# Side-chain swaps in a minibinder against odorant-binding protein 2b

The target is odorant-binding protein 2b from Simiiformes.

Target sequence: MKTLFLGVTLGLAAALSFTLEEEDITGTWYVKAMVVDKDFPEDRRPRKVSPVKVTALGGGKLEATFTFMREDRCIQKKILMRKTEEPGKYSAYGGRKLMYLQELPRRDHYIFYCKDQHHGGLLHMGKLVGRNSDTNREALEEFKKLVQRKGLSEEDIFTPLQTGSCVPEH

Starting minibinder sequence: GLSPAERRRRAVYRIADAYLEFLNEHEGPDFDEAMRAVTRAAGVPEAEVESYASSAFQVVDPESLHE

This is the structural model for those sequences.
């Protein structure tokens, strides 16, 4: 009987921590800085970005909503992200994309590190995102440390043109 | 009308969009075979499937689009 109580108590604590983690990541995030792998194809390098909206769906799932202009149309994409057993690691696009979400100390910033497992090449992309327009200098320094740890160069860090969200027509 | 190059580019984007939608709905698919299947469903002749699929793979990440 006591073993069952201990197991249930530990499960509840894990569930509460899981729920609070999801609430911390939800909302609208603005891209403050980016870095891409040098092997990233030139015609796929981002030049403009829009805010990303993260919604918690429950059950370890997040939904990222992106809007962007393509051929003079506003396109909206929704990406389902499934939490893995590794904290902060999510799987998207049926496992093709692995996403690592790292909270920074002030909770106003996250690092989104993404590995695209496309056959023939693994493309890495890092983003420093924030809740508002201001970029915290300390957050940028943490982003530079991550870039170095991943074997990328600080000289490759750039700030894409931040656009506002557009309204999809259909 | 559209030029042949423009028609190809639009087809590549449609294939990429359909592929991502498929992946949103499925777990653990064979990514190369899924792309080939979507490419064929878009009406691409078998001789051109690998060419279109390769181009579509290059544009599937909406955050990294060149525009």
């Amino acid at each position: 009987m006591k073993t069952l109580f201990l197991g249930v108590t530990l499960g509840l604590a894990a569930a509460l921590s899981f729920t609070l983690e999801e609430e911390d990541i939800t909302g609208t995030w603005y891209v403050k800085a980016m870095v891409v792998d040098k092997d990233f194809p030139e015609d796929r390098r981002p030049r403009k970005v829009s805010p990303v909206k993260v919604t918690a769906l429950g059950g370890g799932k997040l939904e990222a909503t992106f809007t962007f202009m393509r051929e003079d149309r506003c396109i909206q994409k929704k990406i389902l992200m499934r939490k893995t057993e590794e904290p902060g690691k999510y799987s998207a696009y049926g496992g093709r994309k692995l996403m690592y979400l790292q909270e920074l100390p002030r909770r106003d910033h996250y690092i989104f590190y993404c590995k695209d497992q496309h056959h023939g090449g693994l493309l890495h992309m890092g983003k420093l995102v924030g809740r508002n327009s201001d970029t915290n200098r300390e957050a940028l320094e943490e982003f530079k440390k991550l870039v170095q740890r991943k074997g990328l160069s600080e000289e490759d860090i750039f700030t894409p043109l931040q656009t506002g969200s557009c309204v999809p027509e259909h | 009308g559209l030029s042949p190059a423009e028609r190809r580019r639009r087809a590549v984007y449609r294939i990429a969009d359909a592929y991502l939608e498929f992946l949103n709905e499925h777990e653990g698919p064979d990514f190369d075979e899924a792309m080939r299947a979507v490419t064929r469903a878009a009406g691409v002749p078998e001789a051109e499937v690998e060419s279109y699929a390769s181009s579509a793979f290059q544009v599937v990440d909406p955050e990294s689009l060149h525009e």

All structures and binding outcomes here are computed by a model that scores the interface, not measured.

## E27->Y/Q58->D

In the starting binder, loop residue E27 lies against target R82 and forms a salt bridge with it. Binder Q58, in helix 3, rests on target R44 and hydrogen-bonds to it through the backbone. The variant is far inferior by the score, and the starting design remains the current lead. The model cannot place the variant reliably. Losing the salt bridge may contribute, but the two swaps cannot be separated.

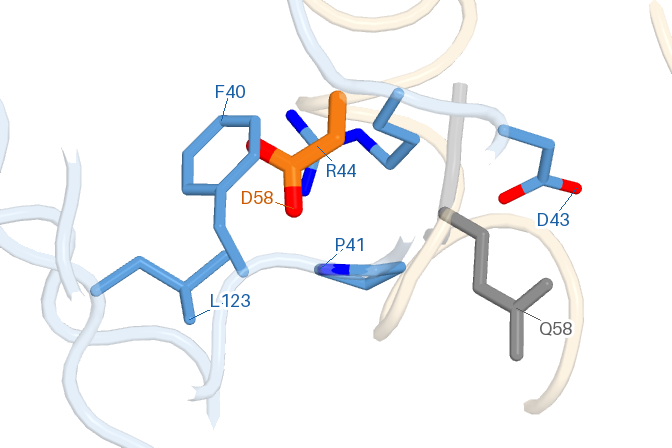
Q58->D near target F40, D43 and R44, with the old side chain in gray, the new one in orange and target residues in blue. Each close-up shows one of several predicted models, with close polar atoms joined by dashes; the text goes by what most predictions agree on, which may be fewer bonds.

## H66->Y

Binder H66, in helix 3, has no consistent contact with the target. Tyrosine here is predicted to strengthen binding, and the variant becomes the current lead. Y66 only grazes target K48 and V49, while binder F31 and Q58 lose their packing against target G95 and R44, respectively. These contacts do not explain the gain.

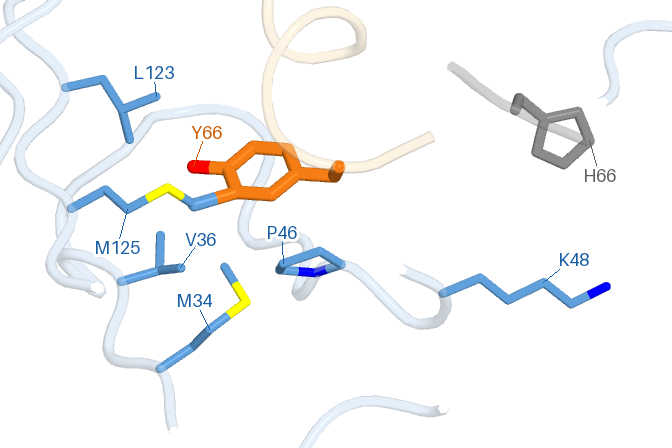
H66->Y beside target V36, P46, K48 and M125.

## G28->N/F31->M

Binder loop residue G28 shares a backbone hydrogen bond with target G94, and binder F31, in helix 2, lies against target R96. Swapping both brings a large predicted loss. No reliable binding position emerges. The loop may need glycine's conformational freedom, the neighboring aromatic ring, or both.

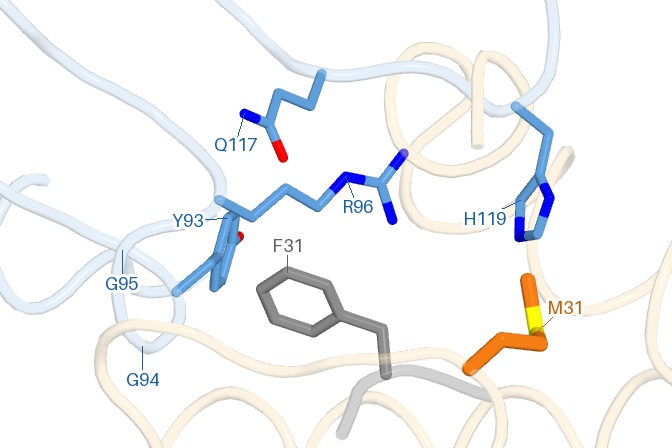
F31->M near target G94, G95, R96 and Q117.

## Y19->E

Binder Y19, in helix 1, makes only a glancing contact with target R96. Glutamate is expected to reduce affinity sharply. Although its charge could complement the arginine, the model finds no dependable pose. So light a contact hardly explains the loss; the ring may instead support the binder's own fold.

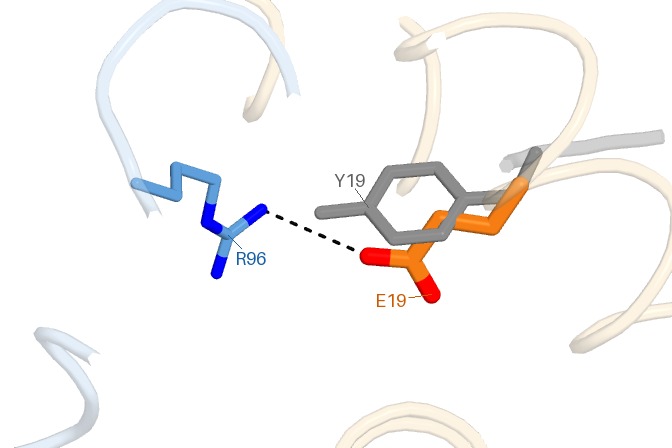
Y19->E next to target R96.

## S64->G/E67->A

Binder S64, in helix 3, brushes target K97, while the binder's terminal E67 brushes target K48 and M69. The variant is inferior by the score and is set aside. The binder shifts, and both new residues lightly touch the region around target F40 and R44. Binder D32 gains a salt bridge to target R44, but binder N24 loses contacts with target L80 and Y93. Glycine may loosen the helix end, though neither swap is isolated.

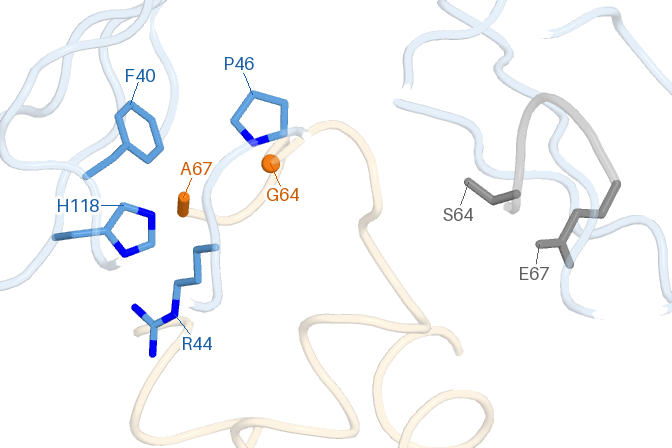
S64->G/E67->A with target F40, R44, P46 and H118.

## L65->Y

Binder L65, in helix 3, sits against target M125. Tyrosine is predicted to weaken binding greatly. The binder's placement becomes uncertain, possibly because a rigid ring with a polar tip fits poorly where the smaller aliphatic leucine meets methionine.

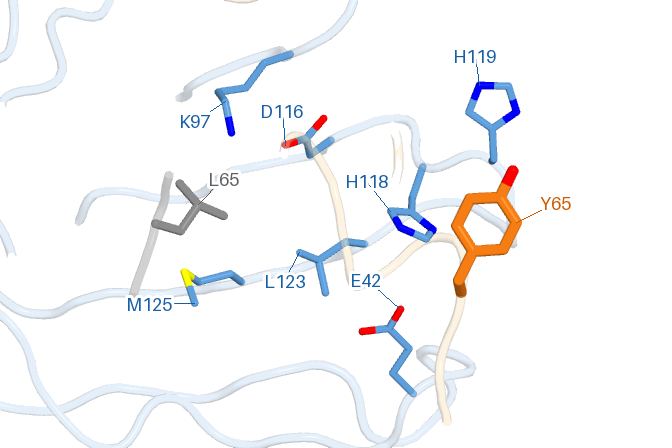
L65->Y among target D116, H118, L123 and M125.

## Y13->F/E67->M

Binder Y13, in helix 1, leans on target R70, and binder E67 has only marginal contact with target K48 and M69. The result is a large predicted gain, and both swaps enter the current lead.

F13 lies against target R70 and E71, while M67 settles against target F66, Y93 and K97. Binder E63 gains packing with target F68 and a salt bridge to target R70. Binder D61 no longer sits near the like charge of target D116, and it hydrogen-bonds to the backbone of target H119. Flexible, nonpolar methionine plausibly suits the aromatic surface better than glutamate would, but this variant alone cannot apportion the gain.

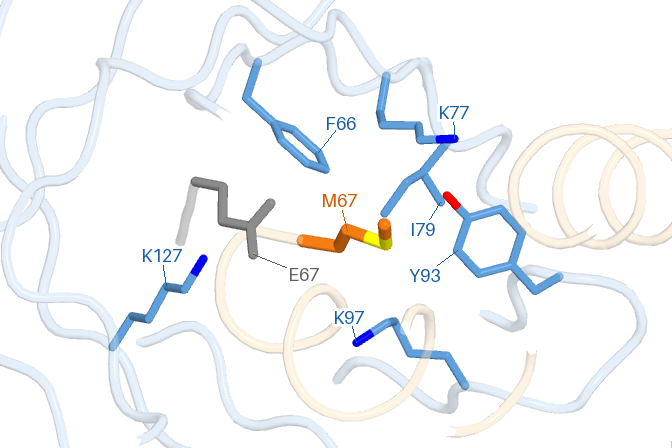
E67->M among target F66, I79, Y93 and K97.

## S64->Y

In the current lead, binder S64 hydrogen-bonds to target D116. The tyrosine variant is far inferior by the score. The binder adopts a different pose, with Y64 against target F40. The ring is probably too bulky to occupy serine's place without disturbing its surroundings.

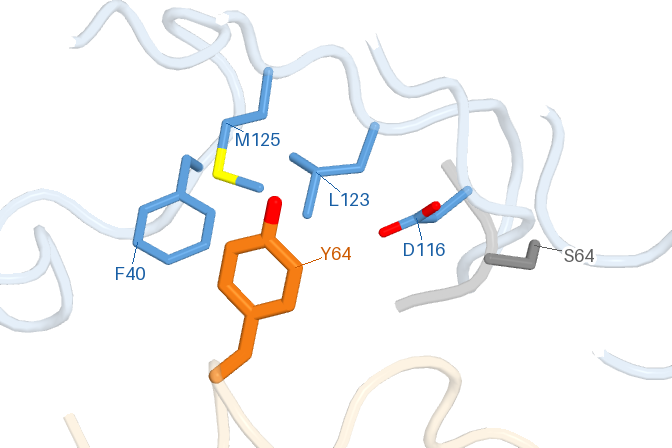
S64->Y near target F40, D116, L123 and M125.

## D32->G

Binder D32, in helix 2, just reaches target H119. Predicted binding is essentially unchanged with glycine, and the swap is not kept. G32 has no stable target partner. Binder R9 gains packing against target E71, while binder F31 and Y66 lose theirs against target G94 and F66, respectively. The aspartate seems to contribute little in this lead.

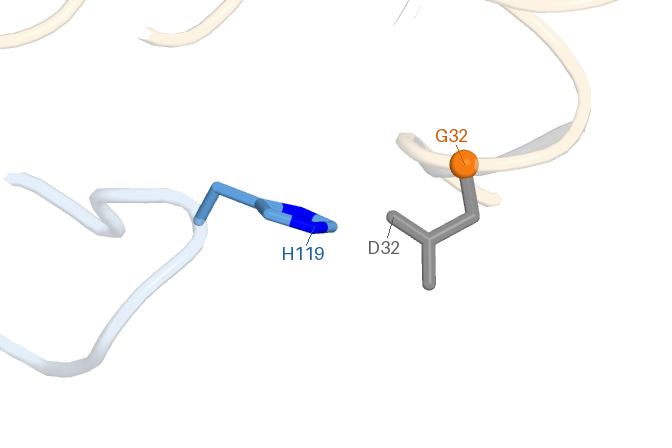
D32->G beside target H119.

## Y19->L/V59->A

Binder Y19 skims target R96, and binder V59, in helix 3, skims target R70. Shrinking both is expected to reduce affinity substantially. Neither new residue keeps a consistent target contact, and the pose shifts. Binder N24 picks up target I79, but target E71 loses its salt bridge with binder R9 and its packing with binder F13. Together with Y19->E, this suggests a structural role for the tyrosine, although V59->A may also contribute.

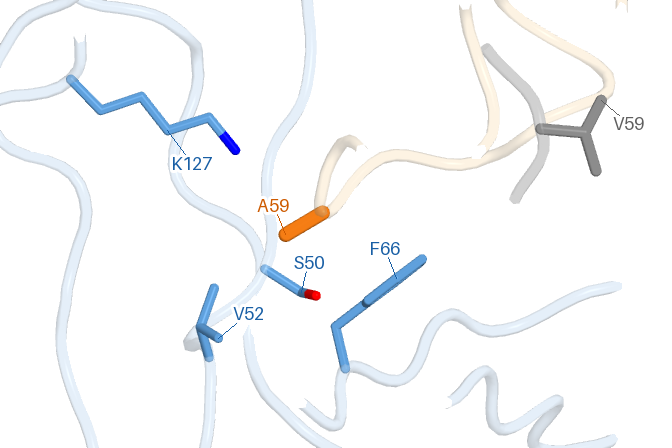
V59->A with target S50, V52, F66 and K127.

## Y66->F

Binder Y66 now nestles against target P46, F66 and F68, and its backbone hydrogen-bonds to target K127. Phenylalanine is about equal by the score, so tyrosine stays. The new ring keeps all three packing partners, though the backbone bond is absent and binder F31 loses contact with target G94. The ring therefore seems to matter more than the hydroxyl.

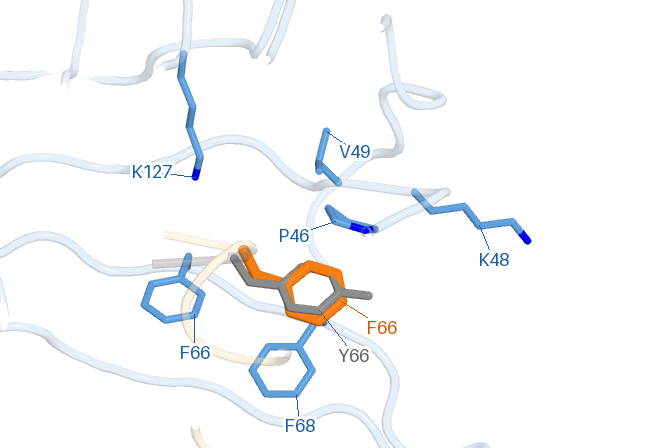
Binder Y66->F among target P46, F66, F68 and K127.

## F13->Y/Y66->F

Binder F13 rests on target R70 and E71, and binder Y66 on target P46, F66 and F68. This pair yields no appreciable predicted change, and the current lead stands. Y13 keeps both partners and adds a hydrogen bond to target E71. Binder F66 retains target P46 and F68, while binder positions 65 and 66 lose their backbone bonds to target K127.

Since Y66->F alone is neutral, position 13 appears to accept either ring. By inference, E67->M supplies most of the earlier gain from Y13->F/E67->M.

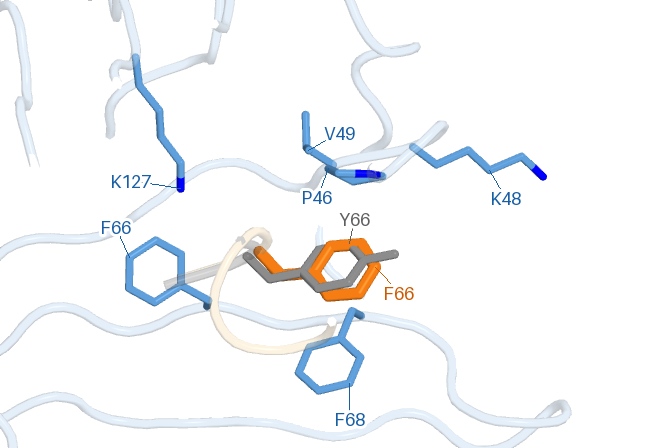
Y66->F in the double swap, with target P46, K48, V49 and F68.

## E27->L/F31->Q

Binder E27 forms a salt bridge with target R82, while binder F31 contacts target G94, R96 and Q117. The swaps are predicted to weaken binding severely. No trustworthy pose remains. Both variants that replace F31 end this way, hinting that its ring is needed, but each carries a second swap, and the same pattern holds for E27.

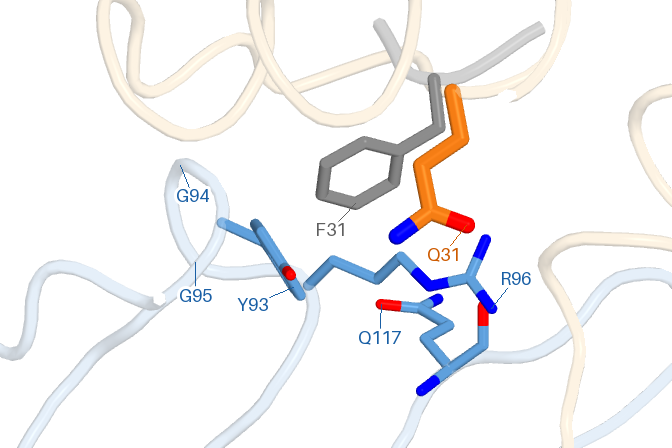
F31->Q near target Y93, G94, R96 and Q117.

## N24->Q/Q58->E

Binder N24, in helix 1, hydrogen-bonds to the backbone of target K78 and L80 and lies against target Y93. Its own backbone bonds to target R82, as that of binder Q58 does to target R44. The pair is expected to enhance affinity and is carried into the current lead.

Q24 keeps the contacts with target K78, L80 and Y93, and E58 adds a salt bridge to its backbone bond with target R44. Binder S64 gains a backbone bond to target K97, and binder M67 trades target Y93 for A64 and M99. The links from binder positions 24 and 27 to target R82 disappear, as does the contact of binder F31 with target G94. The new charge pair is a plausible cause of the gain, but the longer side chain at position 24 may also help.

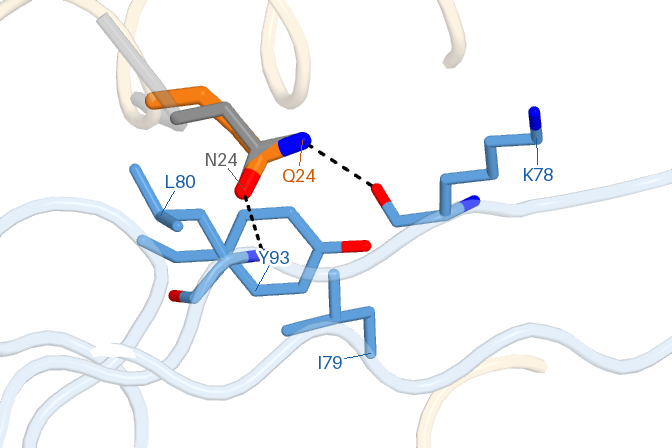
N24->Q beside target K78, I79, L80 and Y93.

## R9->H/Y66->N

Binder R9, in helix 1, pairs with the charge of target E71, and binder Y66 covers target P46, F66 and F68. A large predicted loss follows these swaps. H9 touches and hydrogen-bonds to target E71 without a salt bridge. N66 keeps target F66 and the backbone bond to target K127, but no longer packs against the other two residues. Weaker charge pairing, reduced nonpolar contact or both could be responsible.

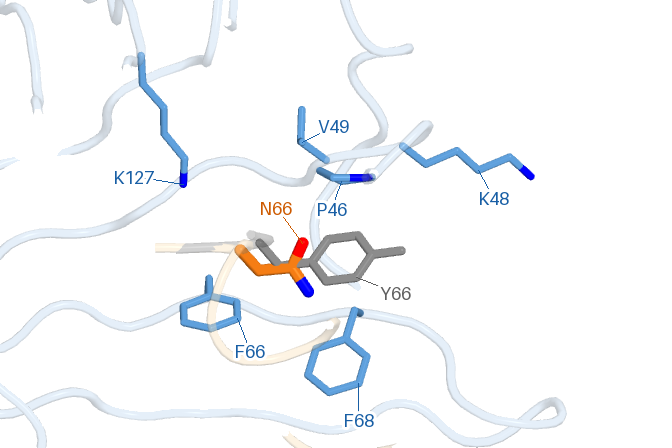
Binder Y66->N among target P46, F66, F68 and K127.

## F13->H/S64->Y

Binder F13 lies across target R70 and E71. Binder S64 hydrogen-bonds to target D116 and H118 and, through its backbone, to target K97. The variant is far inferior to the current lead by the score. H13 retains only target R70. Y64 contacts target Y93, R96, K97 and D116 but lacks serine's two side-chain bonds, and binder D61 loses its hydrogen bonds to target H118 and H119. As with S64->Y alone, bulk probably disrupts this polar site, though histidine may add to the loss.

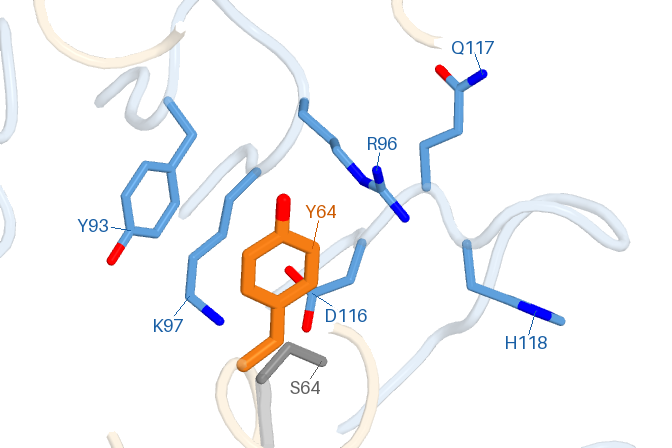
S64->Y with target Y93, R96, D116 and H118.

## D61->N/E63->K

In binder helix 3, D61 forms a salt bridge with target R96 and hydrogen bonds with target H118 and H119. Binder E63 pairs with target R70 and leans on target F68. Replacing both acids is predicted to weaken binding greatly. N61 scarcely reaches target R96, and K63 lies against target F40 instead. Binder E58 and S64 also lose backbone bonds to the target. The target's arginines likely favor acidic partners, although each swap's share is unknown.

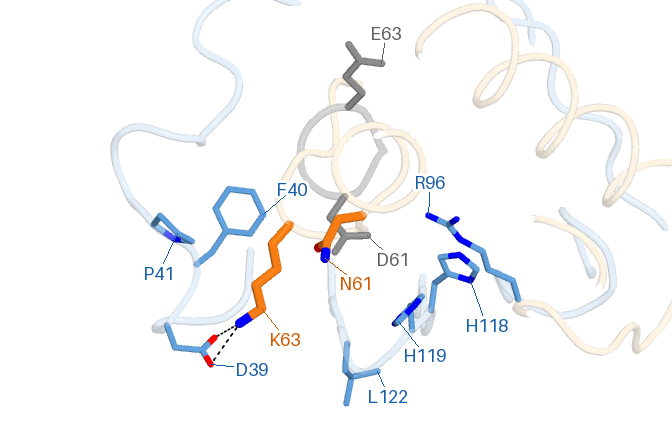
D61->N/E63->K near target F40, R96, H118 and H119.

## F13->K/D32->Y

Binder F13 contacts target R70 and E71, and binder D32 now hydrogen-bonds to target H119. The variant brings a large predicted loss and is not kept. The model cannot settle on a pose. Lysine may be repelled by target R70, or tyrosine may crowd a position that earlier tolerated glycine.

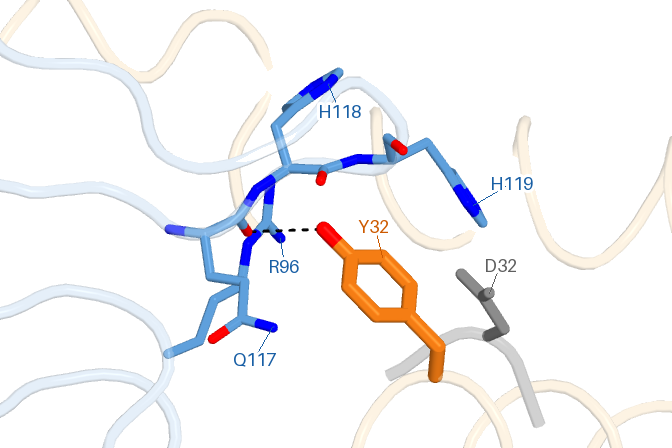
D32->Y beside target R96, Q117, H118 and H119.

## What the target wants from a binder

The best design overall carries Y13->F/N24->Q/Q58->E/H66->Y/E67->M. It is far superior to the start by the score, and its interface is predicted with confidence.

Final sequence: GLSPAERRRRAVFRIADAYLEFLQEHEGPDFDEAMRAVTRAAGVPEAEVESYASSAFEVVDPESLYM

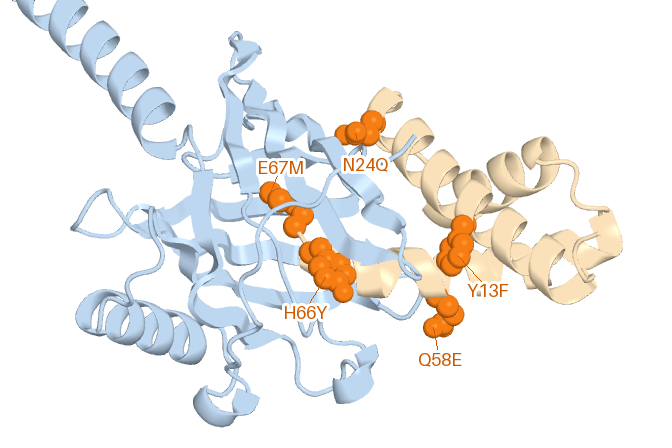
The final complex, with the target in pale blue, the binder in pale orange and side chains that differ from the start as orange spheres.

The predictions favor a nonpolar binder C-terminus. Leucine at 65 meets target V36, F40, P46 and M125. Tyrosine or phenylalanine at 66 covers target P46, F66 and F68, and methionine at 67 reaches target V52, A64, F66, I79 and M99. In the best design, all three also bond to target K127 through their backbones.

Just before this segment, the favored side chains are polar. Acids at binder positions 58, 61 and 63 pair with target R44, R96 and R70, respectively, and a small serine at binder position 64 bonds to target D116 and H118.

Along binder helix 1, the predictions favor arginine at 9 for target E71, phenylalanine or tyrosine at 13 over target R70, tyrosine at 19, and an amide at 24 for the backbone of target K78 and L80. Binder G28 and F31 are best retained beside target G94 and R96. Many of these preferences rest on paired swaps and remain tentative.

The clearest swaps to avoid are tyrosine at binder position 64 or 65 and glutamate at 19, each a large predicted loss on its own. Paired swaps also argue against removing the acids at 61 and 63 or giving up the six-membered rings at 13, 31 and 66.